User: The target is a bacterial DNA polymerase III subunit gamma/tau C-terminal domain-containing protein.

Target sequence: MPADIPALPAQDPDTLTAPQSFRDIAEMFREKQEMLLYSQLYNFMVPVSFAAGKIDIWLDPAGDSSAPGTIKKHLSDWTKTNWIISLVPENRKTAEMKTLADEDREAQQQKLANAANHPIVKDVLARFPGARLSTIRDIAKQN

Starting antibody Fv, numbered sequentially along each chain: VH: EVKLVESGGDLVKPGGSLKLSCAASGFTFSSYLMSWVRQTPDKRLEWVATIVKDGSRTYYPDSVKGRFTISRDNAKNTLYLQIDSLKSEDTAIYFCARLEQYGLGDYWGQGTSVTVSS VL: DIVMTQSPATLSVTPGDRVSLSCRASQTVFPDLHWYQQKSHESPRLLIKFISFRESGIPSRFSGSGSGSDFTLSINSVEPEDVGVYYCQNGPRATSTFGGGTKLEIK

Modelled complex:
Amino acid sequence: MPADIPALPAQDPDTLTAPQSFRDIAEMFREKQEMLLYSQLYNFMVPVSFAAGKIDIWLDPAGDSSAPGTIKKHLSDWTKTNWIISLVPENRKTAEMKTLADEDREAQQQKLANAANHPIVKDVLARFPGARLSTIRDIAKQN
Amino acid sequence: EVKLVESGGDLVKPGGSLKLSCAASGFTFSSYLMSWVRQTPDKRLEWVATIVKDGSRTYYPDSVKGRFTISRDNAKNTLYLQIDSLKSEDTAIYFCARLEQYGLGDYWGQGTSVTVSS
Amino acid sequence: DIVMTQSPATLSVTPGDRVSLSCRASQTVFPDLHWYQQKSHESPRLLIKFISFRESGIPSRFSGSGSGSDFTLSINSVEPEDVGVYYCQNGPRATSTFGGGTKLEIK
């Protein structure tokens, strides 16, 4: 569902598409099996600004301080573009700027809240006392 | 060699208090987040506290918030857990863990046993 | 709150068997899913981090897989020394949640 933008033309599997967002960058690392760096991007980096070839990020203090340099190297090699990753102080981060992990957690919480208000789910919960929303989702998923 | 050695576990009565210690060696203690994880008699693992590198922030689950206090002395390479208002459900083996990042315990101590009994 | 559900609770096997241990989360936890092994009278030991990365010193017969909220720890050919309890865990934020564990035993 996040793919509202028209798809780019098909490309050779060995050629990476130029990233258009911070999430695209994180996905590149996942696709390249760089899971430690992916986790750093996903959980510990807040994008403050994004432009072609340049990212300003706030790095969570629990994150790996060496990760931005390694990420820059891989990203530049893969895209054949010299990327710059700048660390910014926390006061550049607004409350609306979040890690990818926080964005996904909040989106999932909203999905569960919306599902709990759905007429079909309300009917199931009323008919099966003790049922929980997670239980109902698991049953439907197995089908 | 990374070593974490817990101590201070004891038999205590409900409502009592206890202070656990974890002596760290073989790594730069001040460069790591640390946590306490307990194992109850039914073998379940439960995270109970995390402290950041400089000690300026601490985190607890609701089940122990207000009763447990994690602290560290980076000059002594020692992690602490103060446990107040002890309850029977606090009976467990308490492990000290070094964290590679939040929640990822790459080295654990041997544990110290706390029993809360009337 | 994330609930981590492991199954089966106990798995009795013969040495040489290939086994799979299941871990399901109540919401997505990718990629921050880790596995720990605890042998009798020992502390937990980090086994696999980030779904599939073996920690240093872990034999290659251990592997992890999965995505989203469904994860599997596989042991290609069980050895007697693998007896113990296996826990999955999610904890990329300041909070951490463990599964209830799967006890692996030799028949």

Expert: Every structure and outcome here is a computed prediction, with no experiment to confirm it.

User: Is light D32L, in CDR-L1, a gain or a loss for binding?

Expert: A large predicted loss. Light D32 hydrogen-bonds to S39 and N43 on a target helix. Leucine's side chain cannot make those bonds, and the model finds no reliable way to dock the variant.

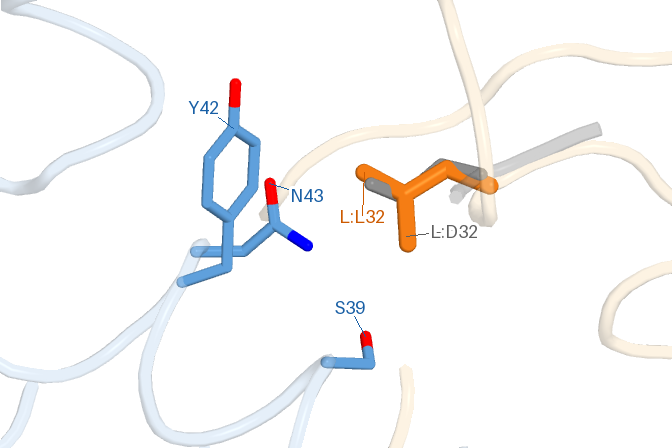
Light D32L, with the old side chain gray, the new one orange, and target S39, Y42 and N43 blue. These views use one predicted model apiece and draw its polar contacts as dashes; the text follows the consensus of the predictions, so the two can differ.

User: Does light D32S make a weaker binder?

Expert: Yes, far weaker in the prediction, with no trustworthy placement on the target. Serine can hydrogen-bond, but may be too short to span target S39 and N43.

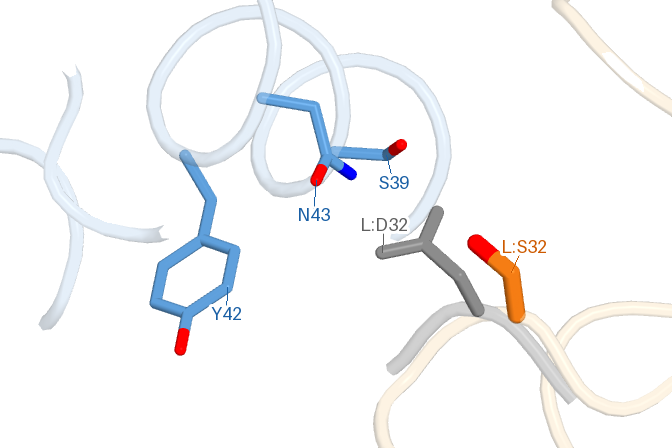
Light D32S beside target S39, Y42 and N43.

User: Does light D32V bind more tightly than the parent sequence, the best design so far?

Expert: No, it is expected to bind far less tightly. The complex is uncertain, but valine plausibly fails because it offers only hydrocarbon to two polar partners.

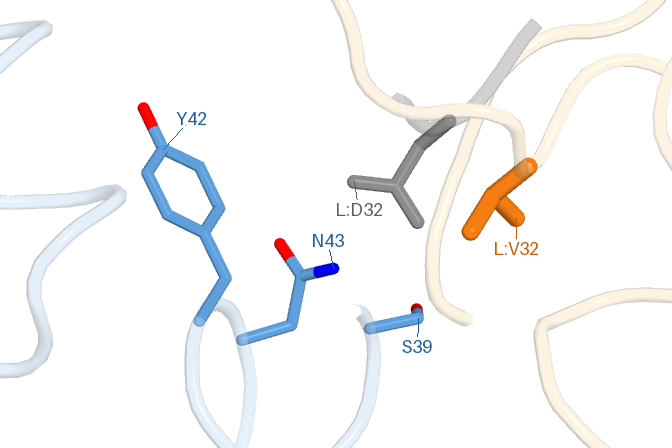
Light D32V near target S39, Y42 and N43.

User: Rate light D32N as positive, negative or null for affinity.

Expert: Strongly negative, by prediction, again without a dependable structure. Asparagine has nearly aspartate's shape, so the bonds to target S39 and N43 may need the charged carboxylate itself. The start remains the parent sequence.

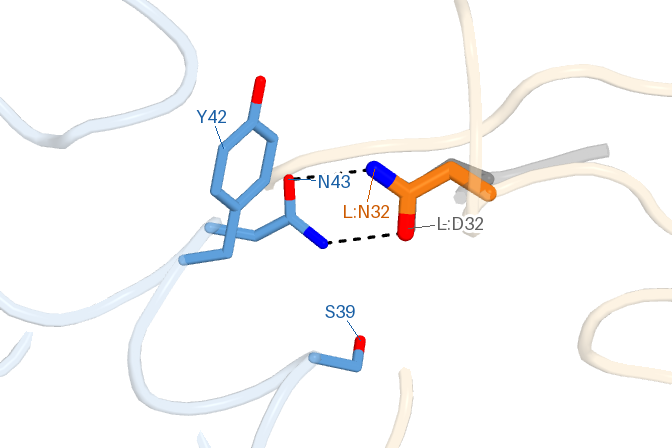
Light D32N with target S39, Y42 and N43.

User: Does pairing heavy L33R in CDR-H1 with heavy Y102S in CDR-H3 do anything to binding?

Expert: Not really, it is computed as neutral, although the binder shifts. Heavy R33 keeps leucine's contact with target A62 and adds a hydrogen bond to its backbone. Heavy Y102 lies against target F44 and A62, whereas serine meets target L36. Light R93 also gains a salt bridge to target D60. Gains and losses may cancel, and neither swap is kept.

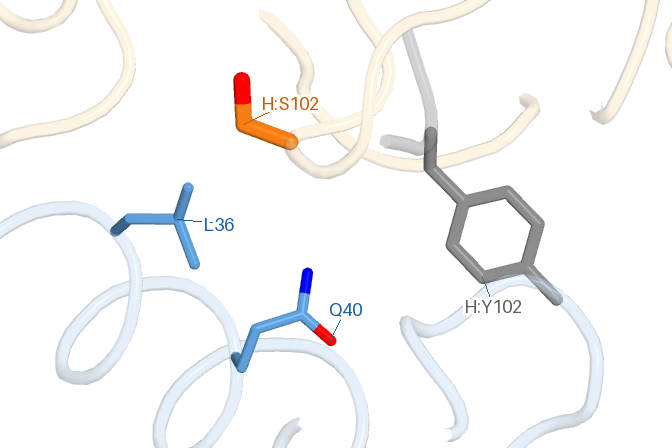
Heavy Y102S near target L36 and Q40, with the old binder overlaid on the new pose.

User: Up, down or flat: how does heavy Y102P affect binding?

Expert: Up, in the prediction, and it joins the parent sequence. Proline keeps tyrosine's contacts with target F44 and A62, while salt bridges appear from heavy K53 to target D64 and from light R93 to target D60. Its rigid ring may hold CDR-H3 in a suitable shape while still supplying a nonpolar surface.

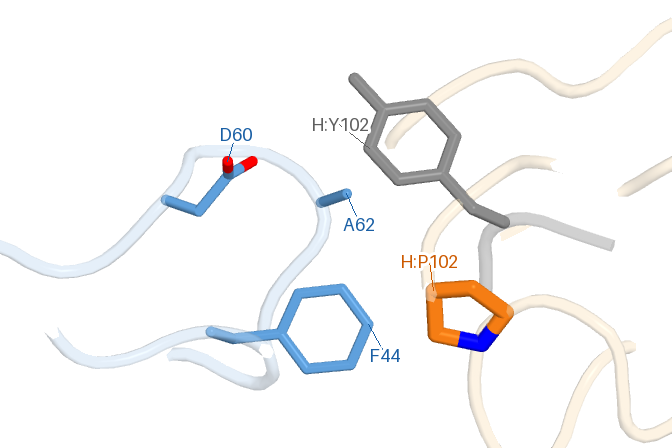
Heavy Y102P beside target F44, D60 and A62.

User: Is heavy Q101K in CDR-H3, with light R93Y in CDR-L3, a gain or a loss?

Expert: A large predicted loss, with no credible docking. In the parent sequence, heavy Q101 hydrogen-bonds to target S39. Light R93 touches target N43 and F44, bonds to the N43 backbone and pairs with target D60. Both swaps alter polar contacts, and this trial cannot divide the blame.

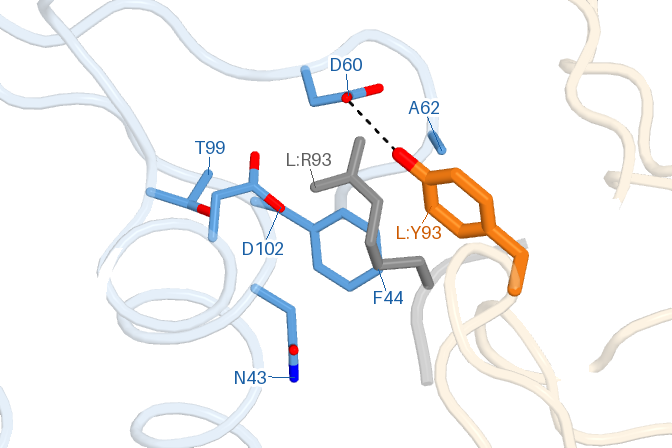
Light R93Y with target N43, F44, D60, A62, T99 and D102.

User: Does heavy L104S, in CDR-H3, weaken the binder?

Expert: Yes, it is modelled as weaker. Leucine only grazes target L36, and serine makes no lasting contact. The bond from heavy Q101 to target S39 also disappears, suggesting that leucine helps position the loop.

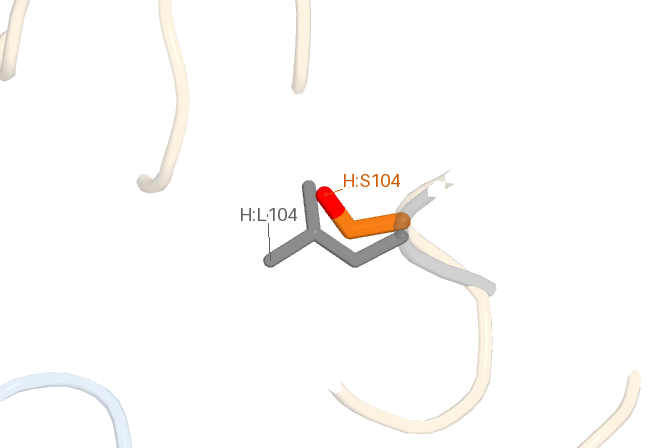
Heavy L104S, with the old binder overlaid on the new pose and no target residue near enough to draw.

User: Does heavy Q101N, with light F50I in CDR-L2, bind more tightly than the parent sequence?

Expert: No, less tightly, as computed. Heavy N101 keeps the hydrogen bond to target S39 and adds one to Q40. Light I50 retains target M35 and L36 but loses the ring's contact with S39, and light P31 loses target M35. Poorer packing may outweigh the added bond, though neither swap is tested alone.

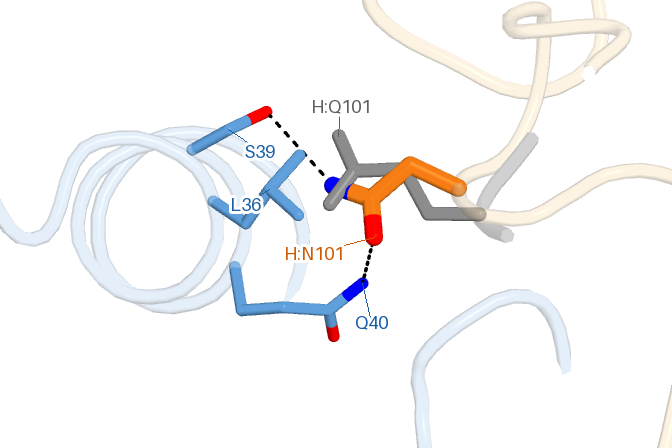
Heavy Q101N beside target L36, S39 and Q40.

User: Rate light F30K, in CDR-L1, as positive, negative or null.

Expert: Most likely null for predicted affinity, so it is not kept. Phenylalanine rests against target R30 and Y38, while lysine just brushes target Y42. The ring's contacts apparently contribute little.

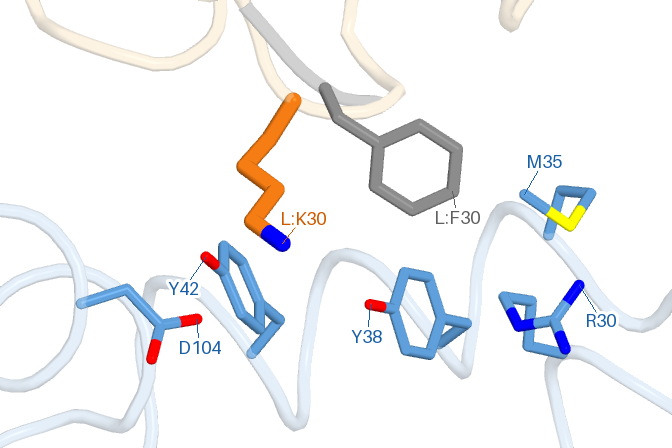
Light F30K with target R30, M35, Y38, Y42 and D104.

User: With heavy P102 in place, does light D32L do anything to binding?

Expert: Yes, it sharply weakens predicted binding and leaves the docking unresolved. The proline evidently cannot make up for removing aspartate's bonds to target S39 and N43.

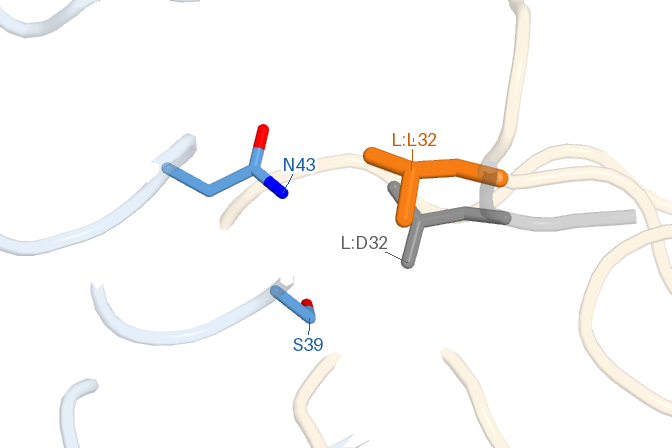
Light D32L beside target S39 and N43.

User: Up, down or flat for light P31F, in CDR-L1, together with light R93L?

Expert: Predicted binding goes up, and both swaps enter the parent sequence. Light F31 covers target M35, Y38 and Y42, as proline does, and also reaches S39. Light L93 keeps target F44 but gives up N43 and D60. Light F30 trades target R30 and Y38 for D104, and heavy Y59 leaves target A62. A broad ring may suit this largely nonpolar helix face, and leucine may suit target F44, but the credit cannot be separated.

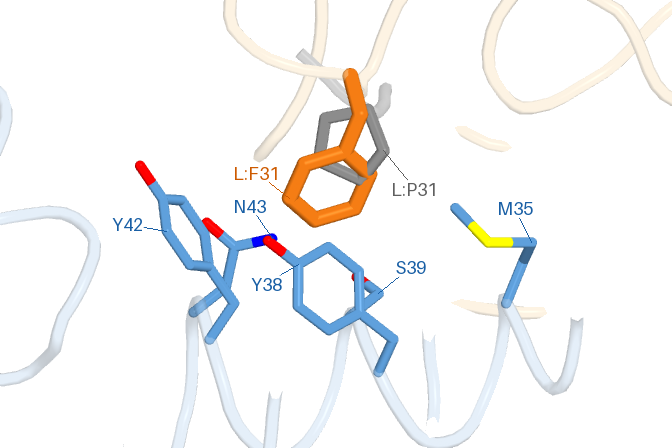
Light P31F with target M35, Y38, S39, Y42 and N43.

User: Is light F31E a gain or a loss?

Expert: A predicted loss. Glutamate keeps target Y38 and reaches R30 but abandons M35, S39 and Y42. Heavy Y59 regains target A62 and light D32 picks up a bond to target S39, without making up the difference. This patch seems to prefer a nonpolar ring to a charge.

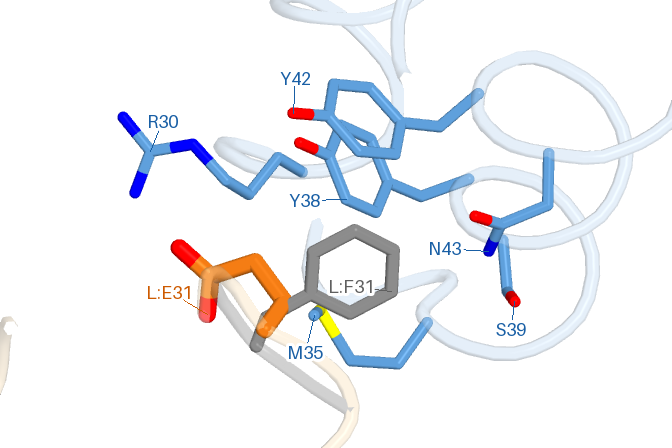
Light F31E with target R30, M35, Y38, S39, Y42 and N43.

User: Does light F53R, in CDR-L2, make a weaker binder?

Expert: Yes, weaker in the model. Phenylalanine sits against target Q33 and M35, which arginine only skims. Methionine packs well with aromatic rings, and a flexible, charged side chain is probably a poor substitute.

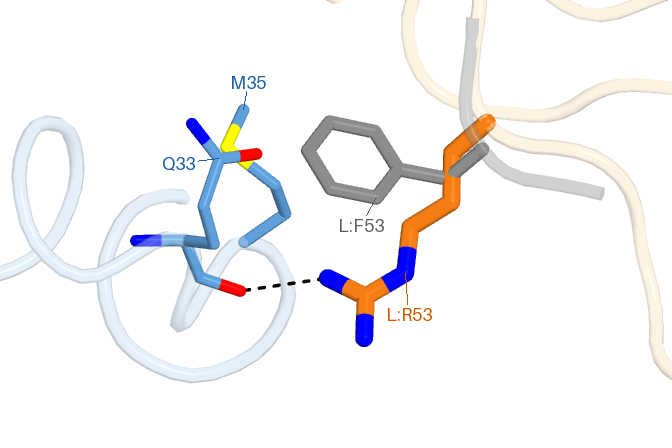
Light F53R beside target Q33 and M35.

User: Does heavy G105E, in CDR-H3, bind more tightly than the parent sequence?

Expert: Yes, it is predicted to, and the swap is carried forward. Neither glycine nor glutamate touches the target consistently, so the contacts do not explain the gain.

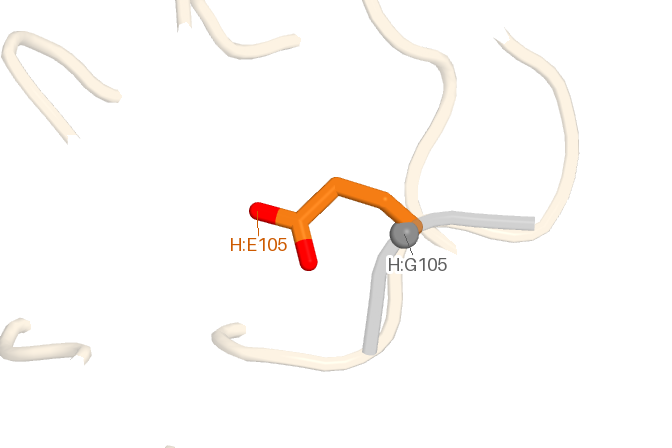
Heavy G105E, with no target residue near enough to draw.

User: Rate heavy V52F, in CDR-H2, as positive, negative or null.

Expert: Negative for expected affinity. Valine touches target A62. Phenylalanine adds target P61, but heavy L33 loses its own contact with A62, so the larger ring may crowd its neighbour off this target loop.

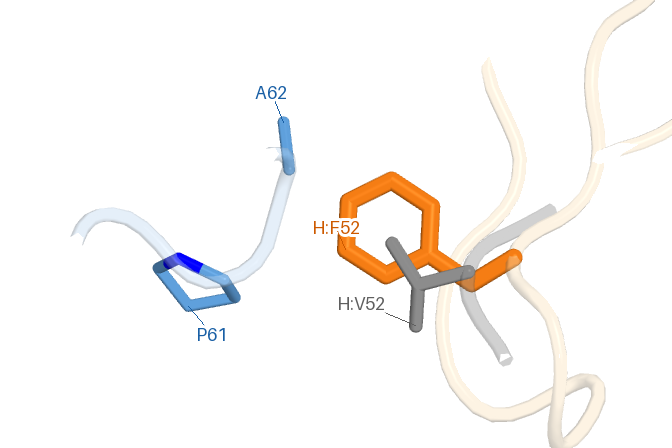
Heavy V52F beside target P61 and A62.

User: Does heavy K53S, in CDR-H2, do anything to binding?

Expert: Not really, the prediction is neutral, and lysine stays. Serine loses the salt bridge to target D64 and finds no stable partner. That bridge seems worth little, perhaps because water competes for both charges.

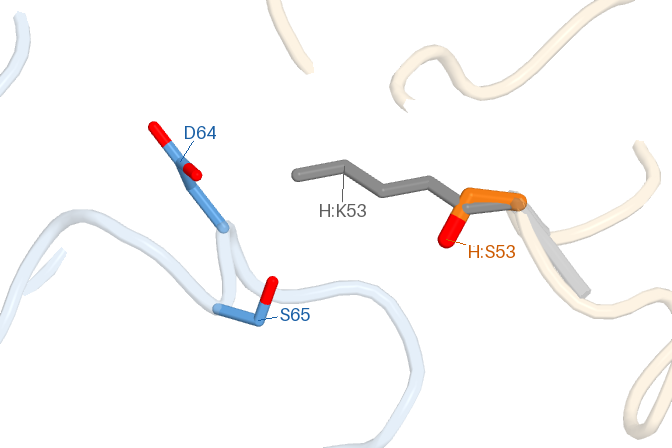
Heavy K53S near target D64 and S65.

User: Which design ranks highest, and what does this target want from a binder?

Expert: The best carries heavy Y102P and G105E with light P31F and R93L, and its predicted binding is far better than the start's.

Its sequence: VH: EVKLVESGGDLVKPGGSLKLSCAASGFTFSSYLMSWVRQTPDKRLEWVATIVKDGSRTYYPDSVKGRFTISRDNAKNTLYLQIDSLKSEDTAIYFCARLEQPGLEDYWGQGTSVTVSS VL: DIVMTQSPATLSVTPGDRVSLSCRASQTVFFDLHWYQQKSHESPRLLIKFISFRESGIPSRFSGSGSGSDFTLSINSVEPEDVGVYYCQNGPLATSTFGGGTKLEIK

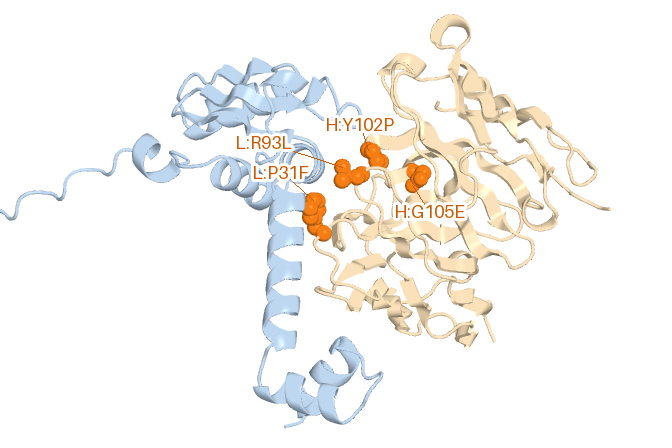
The whole final complex, with the target pale blue, the binder pale orange, and side chains that differ from the start as orange spheres.

The predictions favor aromatic packing around a precise polar contact on the target helix from M35 to N43. Light D32 supplies that contact, bonding to target N43 in the best design, while heavy Q101 bonds to target S39. Phenylalanines at light 31, 50 and 53 gather around target M35, with light F31 also covering target Y38 and Y42. Nonpolar heavy P102 and light L93 meet target F44, and compact heavy V52 fits target A62. Heavy L104 and E105 are favored despite little or no direct contact.

The predictions argue against replacing light D32, even with asparagine, putting glutamate at light 31 or arginine at light 53, or placing a bulky ring at heavy 52. Light 30 and heavy 53 look more tolerant, and an added hydrogen bond or salt bridge does not by itself signal better predicted binding.